# Tuning a nanobody against the transposon-encoded protein TnpV

The target was TnpV from Selenomonas, possibly a single domain of it: MPTGTEHGYWRSICKKYMQEQRADDWRYLLKIGRTDTFLNVVDQKFYEKEYSVPMEEYGVTEELKAKDPMAWIQCYNQVRAQIKERCSRTWKIFAQAMLIYSKRQESKLS

The starting binder was a 113-residue nanobody: DVQLQASGGGSVQAGGSLRLSCVASQNISNMVSSGWYRQVPGSQRERVALIVDKFIYYAGSVEGRFTISRDNAKNSIYLQMNNLKPEDSAVYYCRADDDGTYWGQGTQVTVSS

Structure prediction before any mutation:
Amino acid sequence: MPTGTEHGYWRSICKKYMQEQRADDWRYLLKIGRTDTFLNVVDQKFYEKEYSVPMEEYGVTEELKAKDPMAWIQCYNQVRAQIKERCSRTWKIFAQAMLIYSKRQESKLS
Amino acid sequence: DVQLQASGGGSVQAGGSLRLSCVASQNISNMVSSGWYRQVPGSQRERVALIVDKFIYYAGSVEGRFTISRDNAKNSIYLQMNNLKPEDSAVYYCRADDDGTYWGQGTQVTVSS
Repeated sequence: MPTGTEHGYWRSICKKYMQEQRADDWRYLLKIGRTDTFLNVVDQKFYEKEYSVPMEEYGVTEELKAKDPMAWIQCYNQVRAQIKERCSRTWKIFAQAMLIYSKRQESKLS
Repeated sequence: DVQLQASGGGSVQAGGSLRLSCVASQNISNMVSSGWYRQVPGSQRERVALIVDKFIYYAGSVEGRFTISRDNAKNSIYLQMNNLKPEDSAVYYCRADDDGTYWGQGTQVTVSS
């Protein structure tokens, strides 16, 4: 069975990160009522980043699927794991940049 | 690894304009963030402008005067700097983030009064 990342995965790990390692920033987002918006932006960005990868460039092709369905599943799962590992190295950078943006926009309302 | 080449610095009188360019060795449309920082000797590198997905950040000191843009076809990030002030004098560095953080070599901007 091909495996993949569910909607909400990046939201969940981002929420944990914010609560455990960025508690002051998390408390700020709570104060201004923006926690769901922030988490959903991170989740949507990284879900789209994972699932926009052109799988055929990595050998996950209709030709392979027709020839050897088990090899196709194995290749698909391997490529998905690689993509997820790459995203795992970058989502914090994105989240931190989004915090910078969010704080700047809020400061303009005062 | 992504390599970034910054250019466009120089000397200009107050009120003048400069356009900085940063050319990337790889497709920049996949970067999670990119932007410009600046540093005056003896100080920490300060954030000037960022592109984060579809969102754009500017430091308050440059907002309204500087414009960041991206040209994916040319793998380039630009900083248009208008109405320059002596306080804008610094070495400007481009930065891009993907599976790591990559910096350009810097380009000097000097604004005389």

The site was a helical surface with a hydrophobic centre, including target I93, F94, A97, M98, I100 and Y101, bordered by lysines and arginines. Binder V32 in CDR1 and V52, F55 and Y57 in CDR2 covered the centre, while binder D53, E63, D98 and D99 made salt bridges to the basic rim. Numbering runs sequentially along each chain and follows no antibody scheme.

Every structure and every effect on binding described here came from computation, not from experiment. Each mutant was built on the best design up to that point, called the parent sequence.

## 1. K54N+D99E

Predicted binding was greatly reduced by K54N+D99E. Binder K54 in CDR2 had no stable partner, whereas D99 in CDR3 lay against target R86 and paired with R89. The mutant could not be placed reliably on the target, and the effects of removing the lysine and lengthening the acid could not be separated.

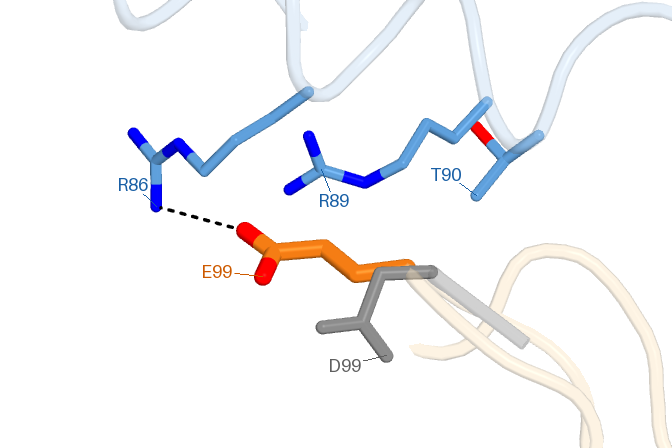
D99E beside target R86, R89 and T90, with the old side chain in gray, the new one in orange and target residues in blue. These views use one predicted model apiece and draw its polar contacts as dashes; a bond that most other predictions lack is treated as absent in the text.

## 2. I56L+D98W

I56L+D98W gave a large predicted loss. Binder I56 only grazed target Y101 and Q105, but D98 had formed salt bridges with target K49 and R86. A bulky, neutral indole cannot replace those charge pairs, which may be why no dependable binding mode emerged.

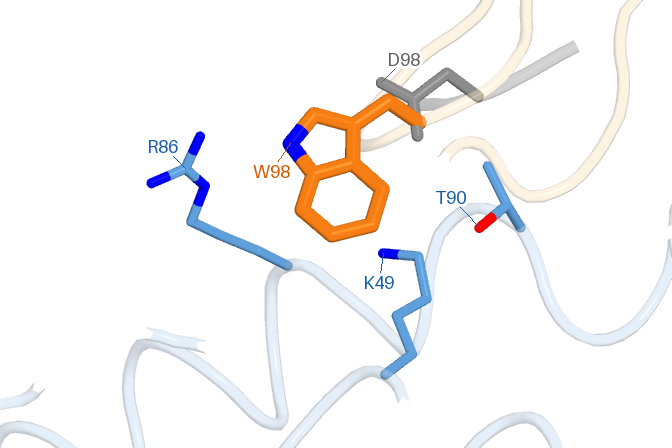
D98W with target K49, R86 and T90.

## 3. S33W+V52W

The S33W+V52W mutant was expected to be a much weaker binder. Binder S33 had sat lightly against target I93 and A97, and V52 had rested on F94, A97 and M98. Two tryptophans may have been more than this central patch could accommodate, though the modelled complex was too uncertain to show it.

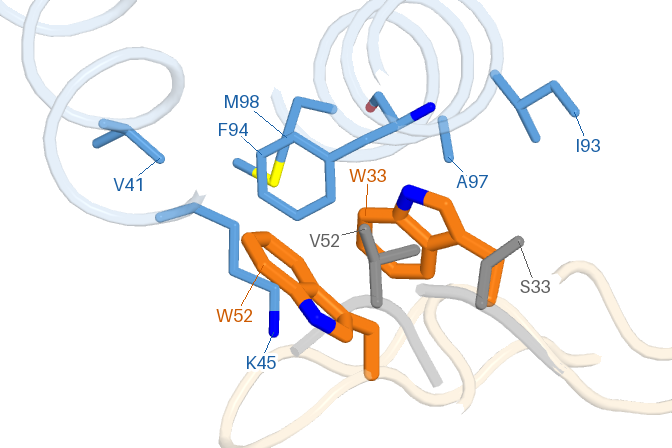
S33W+V52W overlaid on the parent's pose, near target I93, F94, A97 and M98.

## 4. F55M+D98N

With F55M+D98N, predicted binding fell sharply. The binder gave up both the aromatic ring that met target M98 and Y101 and the charge that paired with target K49 and R86. Either loss could have left it without a well-defined position on the target.

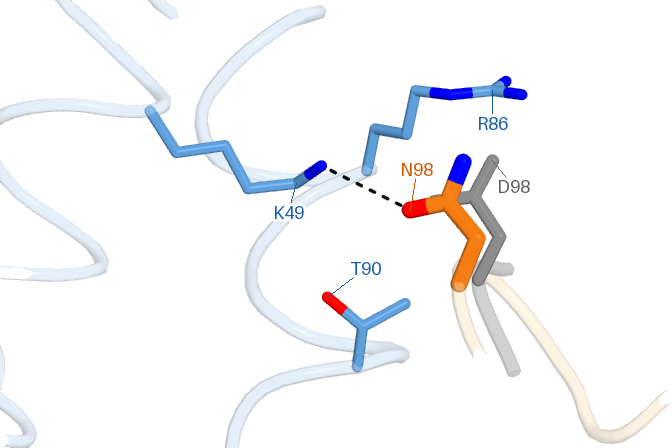
D98N among target K49, R86 and T90.

## 5. N30T+D99G

N30T+D99G produced a large predicted loss, and the complex became uncertain. Binder N30 had made a backbone hydrogen bond with target K49, which threonine might in principle preserve. Glycine at 99 removed the side chain that engaged target R86 and R89, and may also have loosened CDR3.

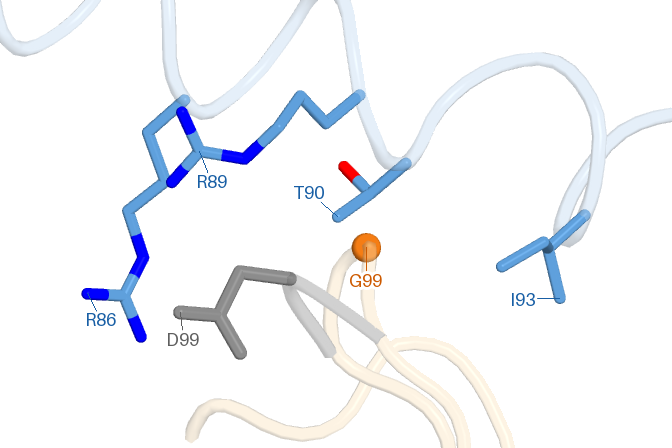
D99G overlaid on the parent's pose, with target R86, R89, T90 and I93.

## 6. S33A+F55V

Predicted binding was reduced by S33A+F55V. Binder S33 had made only marginal contact, while F55 had leaned on target M98 and Y101. Valine probably fell short of the surface that the ring had covered, but there was no trustworthy model of the complex to confirm this.

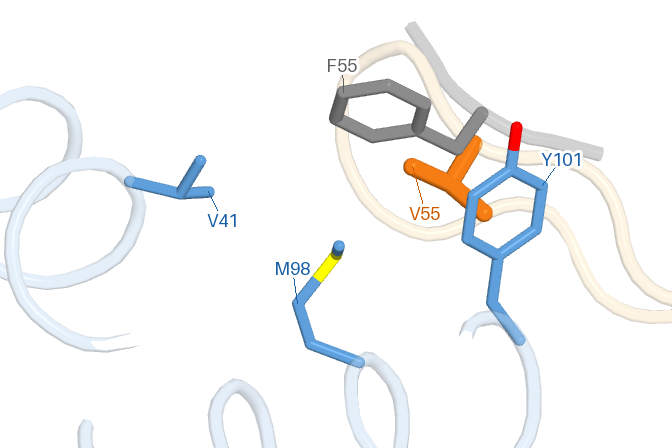
F55V overlaid on the parent's pose, with target V41, M98 and Y101.

## 7. V52F

V52F brought a large predicted gain. In CDR2, the phenylalanine kept the valine's contacts with target F94, A97 and M98 and reached Y101 as well. Nearby, binder F55 picked up target V41, while the backbone hydrogen bond between binder N30 and target K49 disappeared.

The ring seemed to fill the hydrophobic centre more completely, enough to outweigh the lost hydrogen bond. This mutant became the parent sequence.

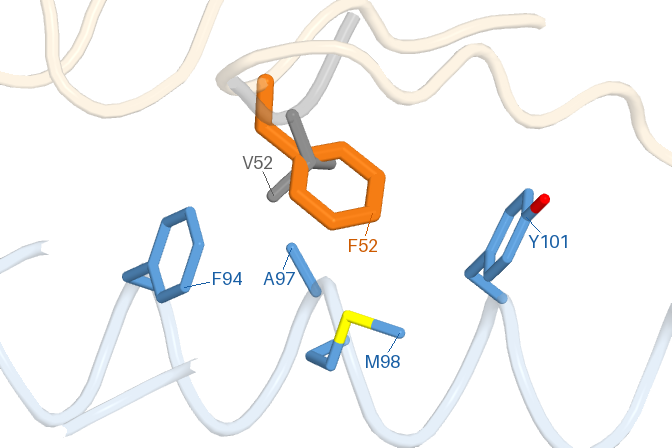
V52F with target F94, A97, M98 and Y101.

## 8. F55L+A59E

F55L+A59E was expected to be a much weaker binder than the new parent sequence, and it had no reliable placement. Leucine kept binder position 55 hydrophobic but lacked the flat face that had met target V41, M98 and Y101. Binder A59 only brushed target R104, and any attraction a glutamate offered that arginine did not rescue the pair.

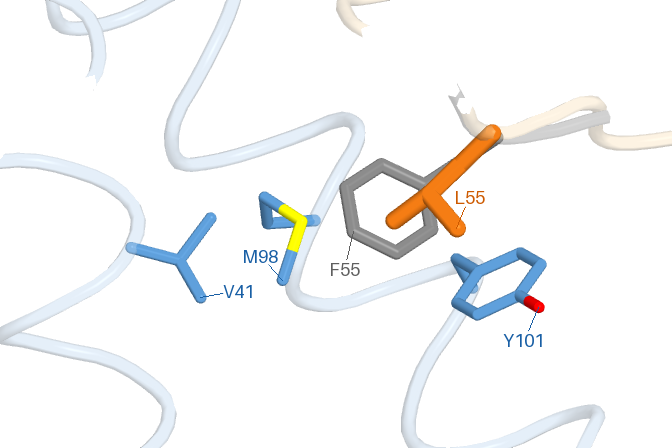
F55L beside target V41, M98 and Y101.

## 9. D97E+D99E

Predicted binding was improved by D97E+D99E, which lengthened two CDR3 acids by one methylene each. Binder E97 stayed against target I93, and residue 99 shifted from target R86 to lie along R89 and form a salt bridge with it. Elsewhere, binder V32 exchanged target F46 for I93, and binder D98 lost its salt bridge to target K49.

The extra reach may have suited this edge of the site, though neither change was tested alone. D99E had also been part of mutant 1, so that loss may have reflected K54N or the different background. Both glutamates were carried forward with V52F.

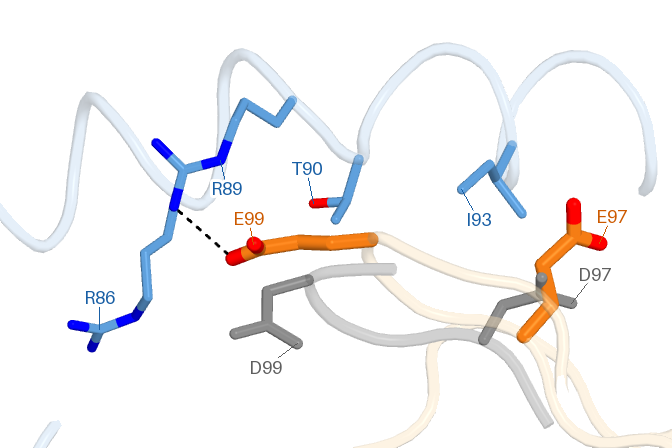
D97E+D99E with target R86, R89, T90 and I93.

## 10. D53Y+F55V

A large predicted loss followed D53Y+F55V. Binder D53 had contacted target K45 and F94, making a salt bridge with the lysine. Tyrosine removed that charge while valine shrank the side chain facing target V41, M98 and Y101, plausibly weakening two CDR2 anchors at once. No convincing complex formed in the model.

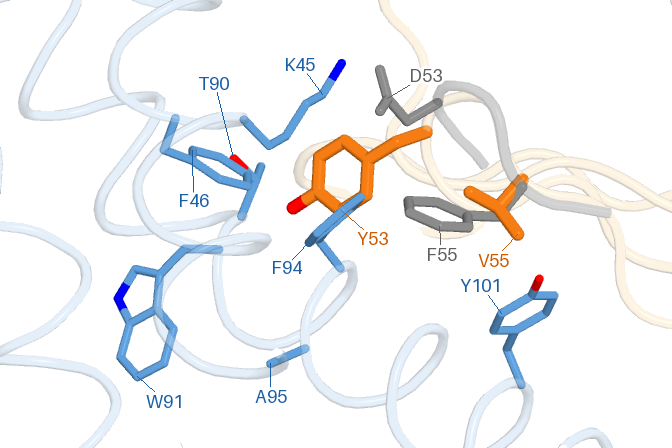
D53Y+F55V overlaid on the parent's pose, near target K45, F46, F94 and Y101.

## 11. Y57F

Y57F alone greatly reduced predicted binding and left the binder's position in doubt. Binder Y57 had lain against target I100, Y101 and R104, contacts that a phenylalanine ring might also have made. The result pointed to the hydroxyl, but no hydrogen bond from it to the target had been identified, so the contacts did not explain the loss.

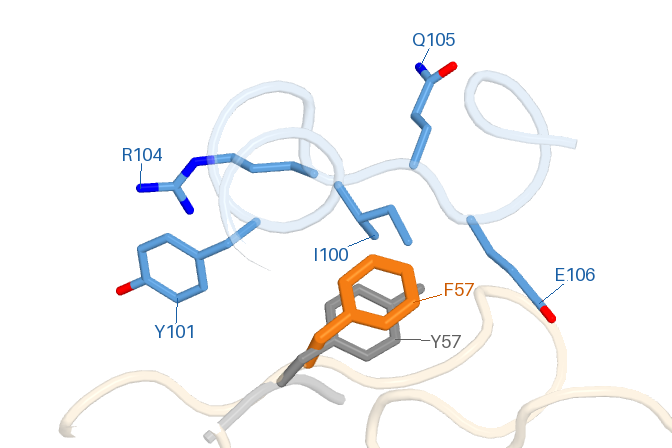
Y57F near target I100, Y101 and R104.

## 12. A59W+D98L

The A59W+D98L mutant was expected to bind far more weakly. Both binder positions were peripheral by then, with A59 just reaching target R104 and D98 skimming K49, T90 and I93. Hydrophobic bulk may have been unwelcome beside the basic rim, but the mutant's placement was too uncertain to say.

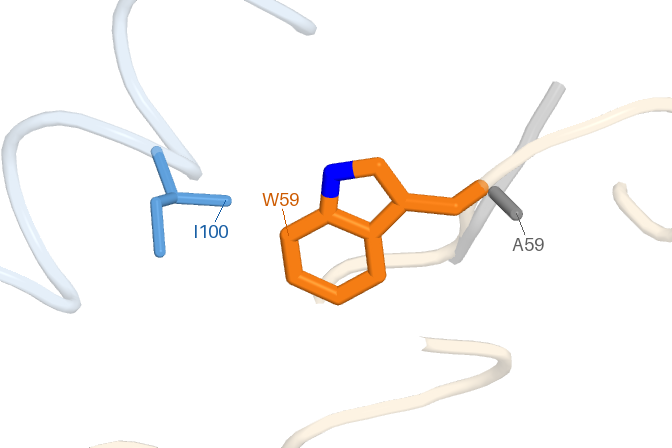
A59W overlaid on the parent's pose, with target I100.

## 13. E97K

E97K caused a large predicted loss, with no well-defined complex. Binder E97 had touched target I93 without forming a salt bridge, so no specific charge pair was broken. A likelier explanation was general repulsion between a more positive CDR3 and the target's R86 and R89.

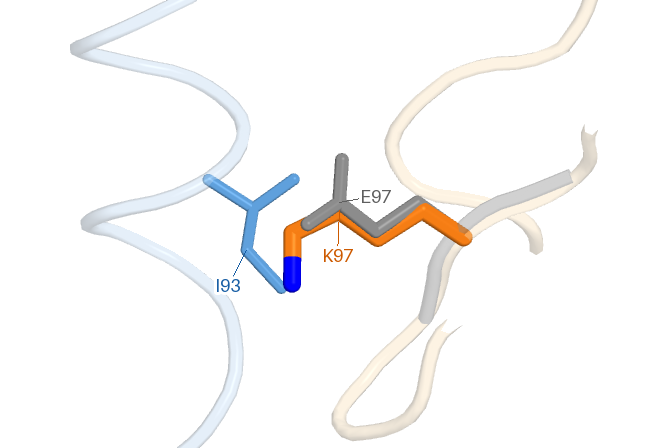
E97K overlaid on the parent's pose, with target I93.

## 14. A59Y+E97Y

Predicted binding dropped steeply with A59Y+E97Y. The nanobody adopted a different pose, in which its residue 97 left target I93 for P54, E57 and Y58, and its residue 59 grazed target G59 in place of R104. These new contacts belonged to a less favorable arrangement, perhaps adopted because the original one had been destabilized.

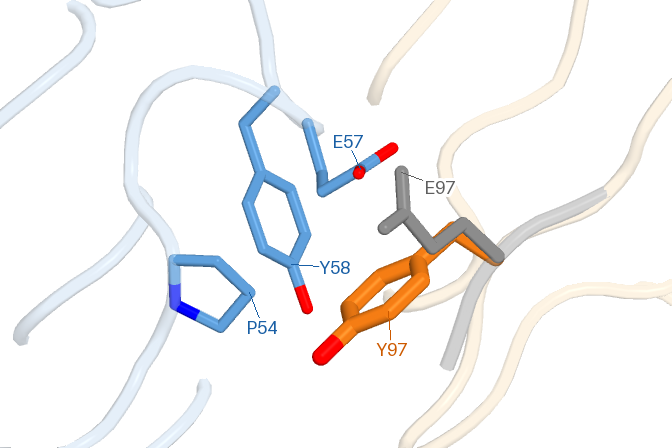
E97Y with target P54, E57 and Y58, the parent overlaid on the mutant's pose.

## 15. S34M

S34M left predicted binding essentially unchanged. Neither serine nor methionine at this CDR1 position made a persistent contact with the target, so the larger side chain apparently had nothing to add. The change was not kept.

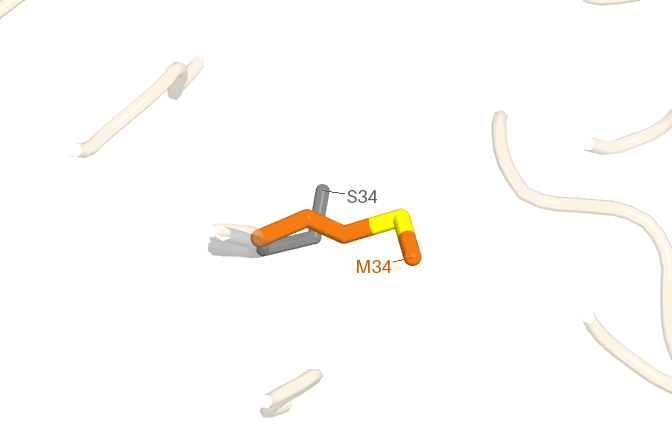
S34M, with no target residue close enough to be drawn.

## 16. V32I

V32I gave neither a clear predicted gain nor a loss. In CDR1, isoleucine retained target T90, I93 and F94 and added F46 and K49, while binder E99 gained contact with target T90. The position tolerated another methylene, but the broader contact brought no evident benefit, and the parent sequence kept its valine.

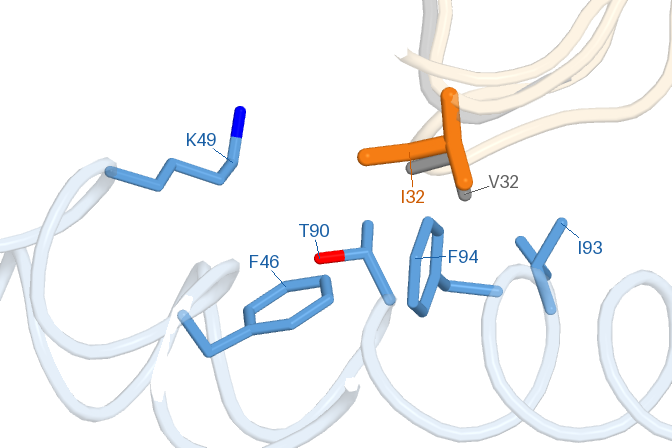
V32I among target F46, K49, T90, I93 and F94.

## 17. D53R

D53R was expected to make a much weaker binder. It replaced the binder's partner for target K45 with a long, positive side chain, and no credible pose remained. Turning a salt bridge into a repulsion was a plausible cause, as was crowding near target F94. Loss of the small acid was also common to this mutant and mutant 10.

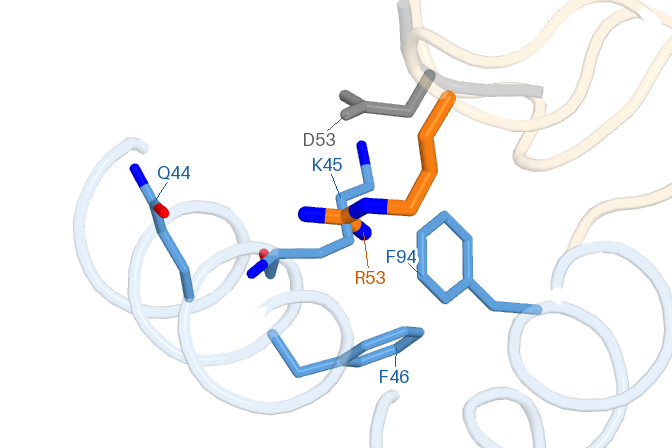
D53R overlaid on the parent's pose, with target Q44, K45, F46 and F94.

## 18. E97L

E97L greatly reduced predicted binding. Leucine might have seemed a natural partner for target I93, yet the nanobody shifted to another pose, with its L97 against target E57 and Y58. Taken with the lysine and tyrosine mutants, this suggested that position 97 needed a negative charge, perhaps to complement the basic site or to shape CDR3.

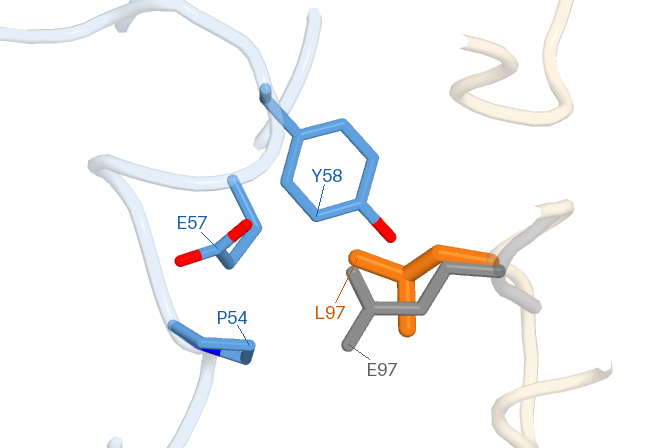
E97L with target E57 and Y58, the parent overlaid on the mutant's pose.

## 19. S33V+F55Y

S33V+F55Y yielded a predicted gain. Binder S33 had scarcely reached target I93, whereas valine sat against both I93 and A97. Binder Y55 preserved the ring's contacts with target V41, M98 and Y101.

The added hydrophobic contact at 33 was the more visible difference, but a contribution from the new hydroxyl could not be excluded. Both changes were kept.

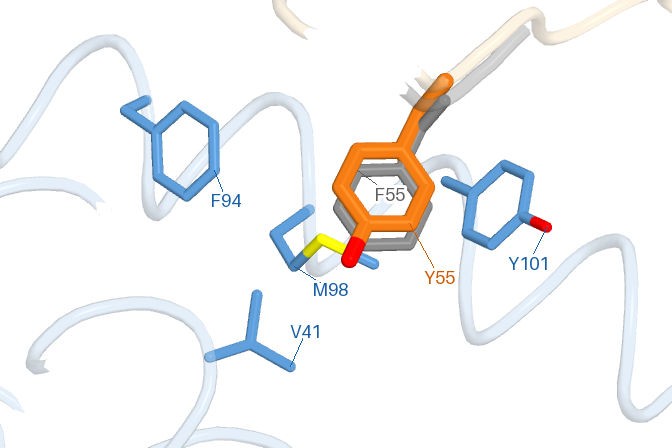
F55Y with target V41, F94, M98 and Y101.

## The final design

The best design carried S33V+V52F+F55Y+D97E+D99E: DVQLQASGGGSVQAGGSLRLSCVASQNISNMVVSGWYRQVPGSQRERVALIFDKYIYYAGSVEGRFTISRDNAKNSIYLQMNNLKPEDSAVYYCRAEDEGTYWGQGTQVTVSS

It was expected to be a much stronger binder than the starting nanobody, and its interface was modelled with confidence.

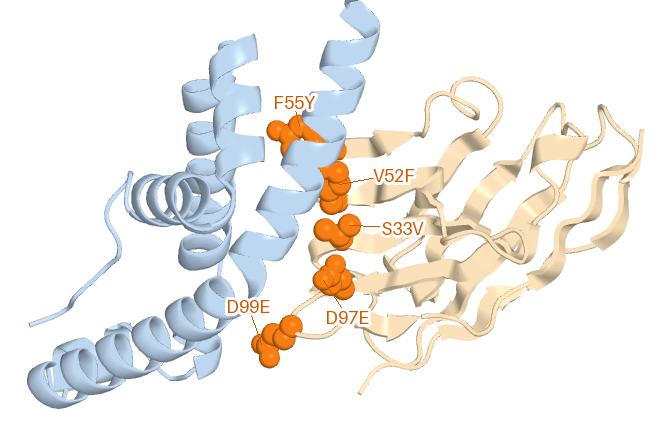
The whole final complex, with the target in pale blue, the binder in pale orange and the side chains that differ from the start as orange spheres.

## What TnpV wanted from a binder

The predictions favored close hydrophobic cover of the centre of the site, chiefly by CDR2 aromatics. Binder F52, the only single change to give a gain, spanned target F94, A97, M98 and Y101. Phenylalanine or tyrosine at binder 55 met target V41, M98 and Y101, and position 57 preferred tyrosine against target I100 and R104. In CDR1, compact branched residues suited the surface around target I93: valine or isoleucine at 32, and valine at 33.

Around that centre, the predictions favored acids. Binder D53 paired with target K45 and binder E99 with target R89, while position 97 preferred an acid even without a salt bridge. Binder E63 paired with target R104 and K108, and binder R47 and L50 lay against target I100, though these three positions were never varied.

The clearest things to avoid were a positive charge at binder 53 or 97, a hydrophobic residue at 97, and removal of the Y57 hydroxyl. Non-aromatic residues at 55, replacements of D98, larger residues at 59 and tryptophans at 33 and 52 also accompanied predicted losses, but only in double mutants, so their individual costs remained uncertain.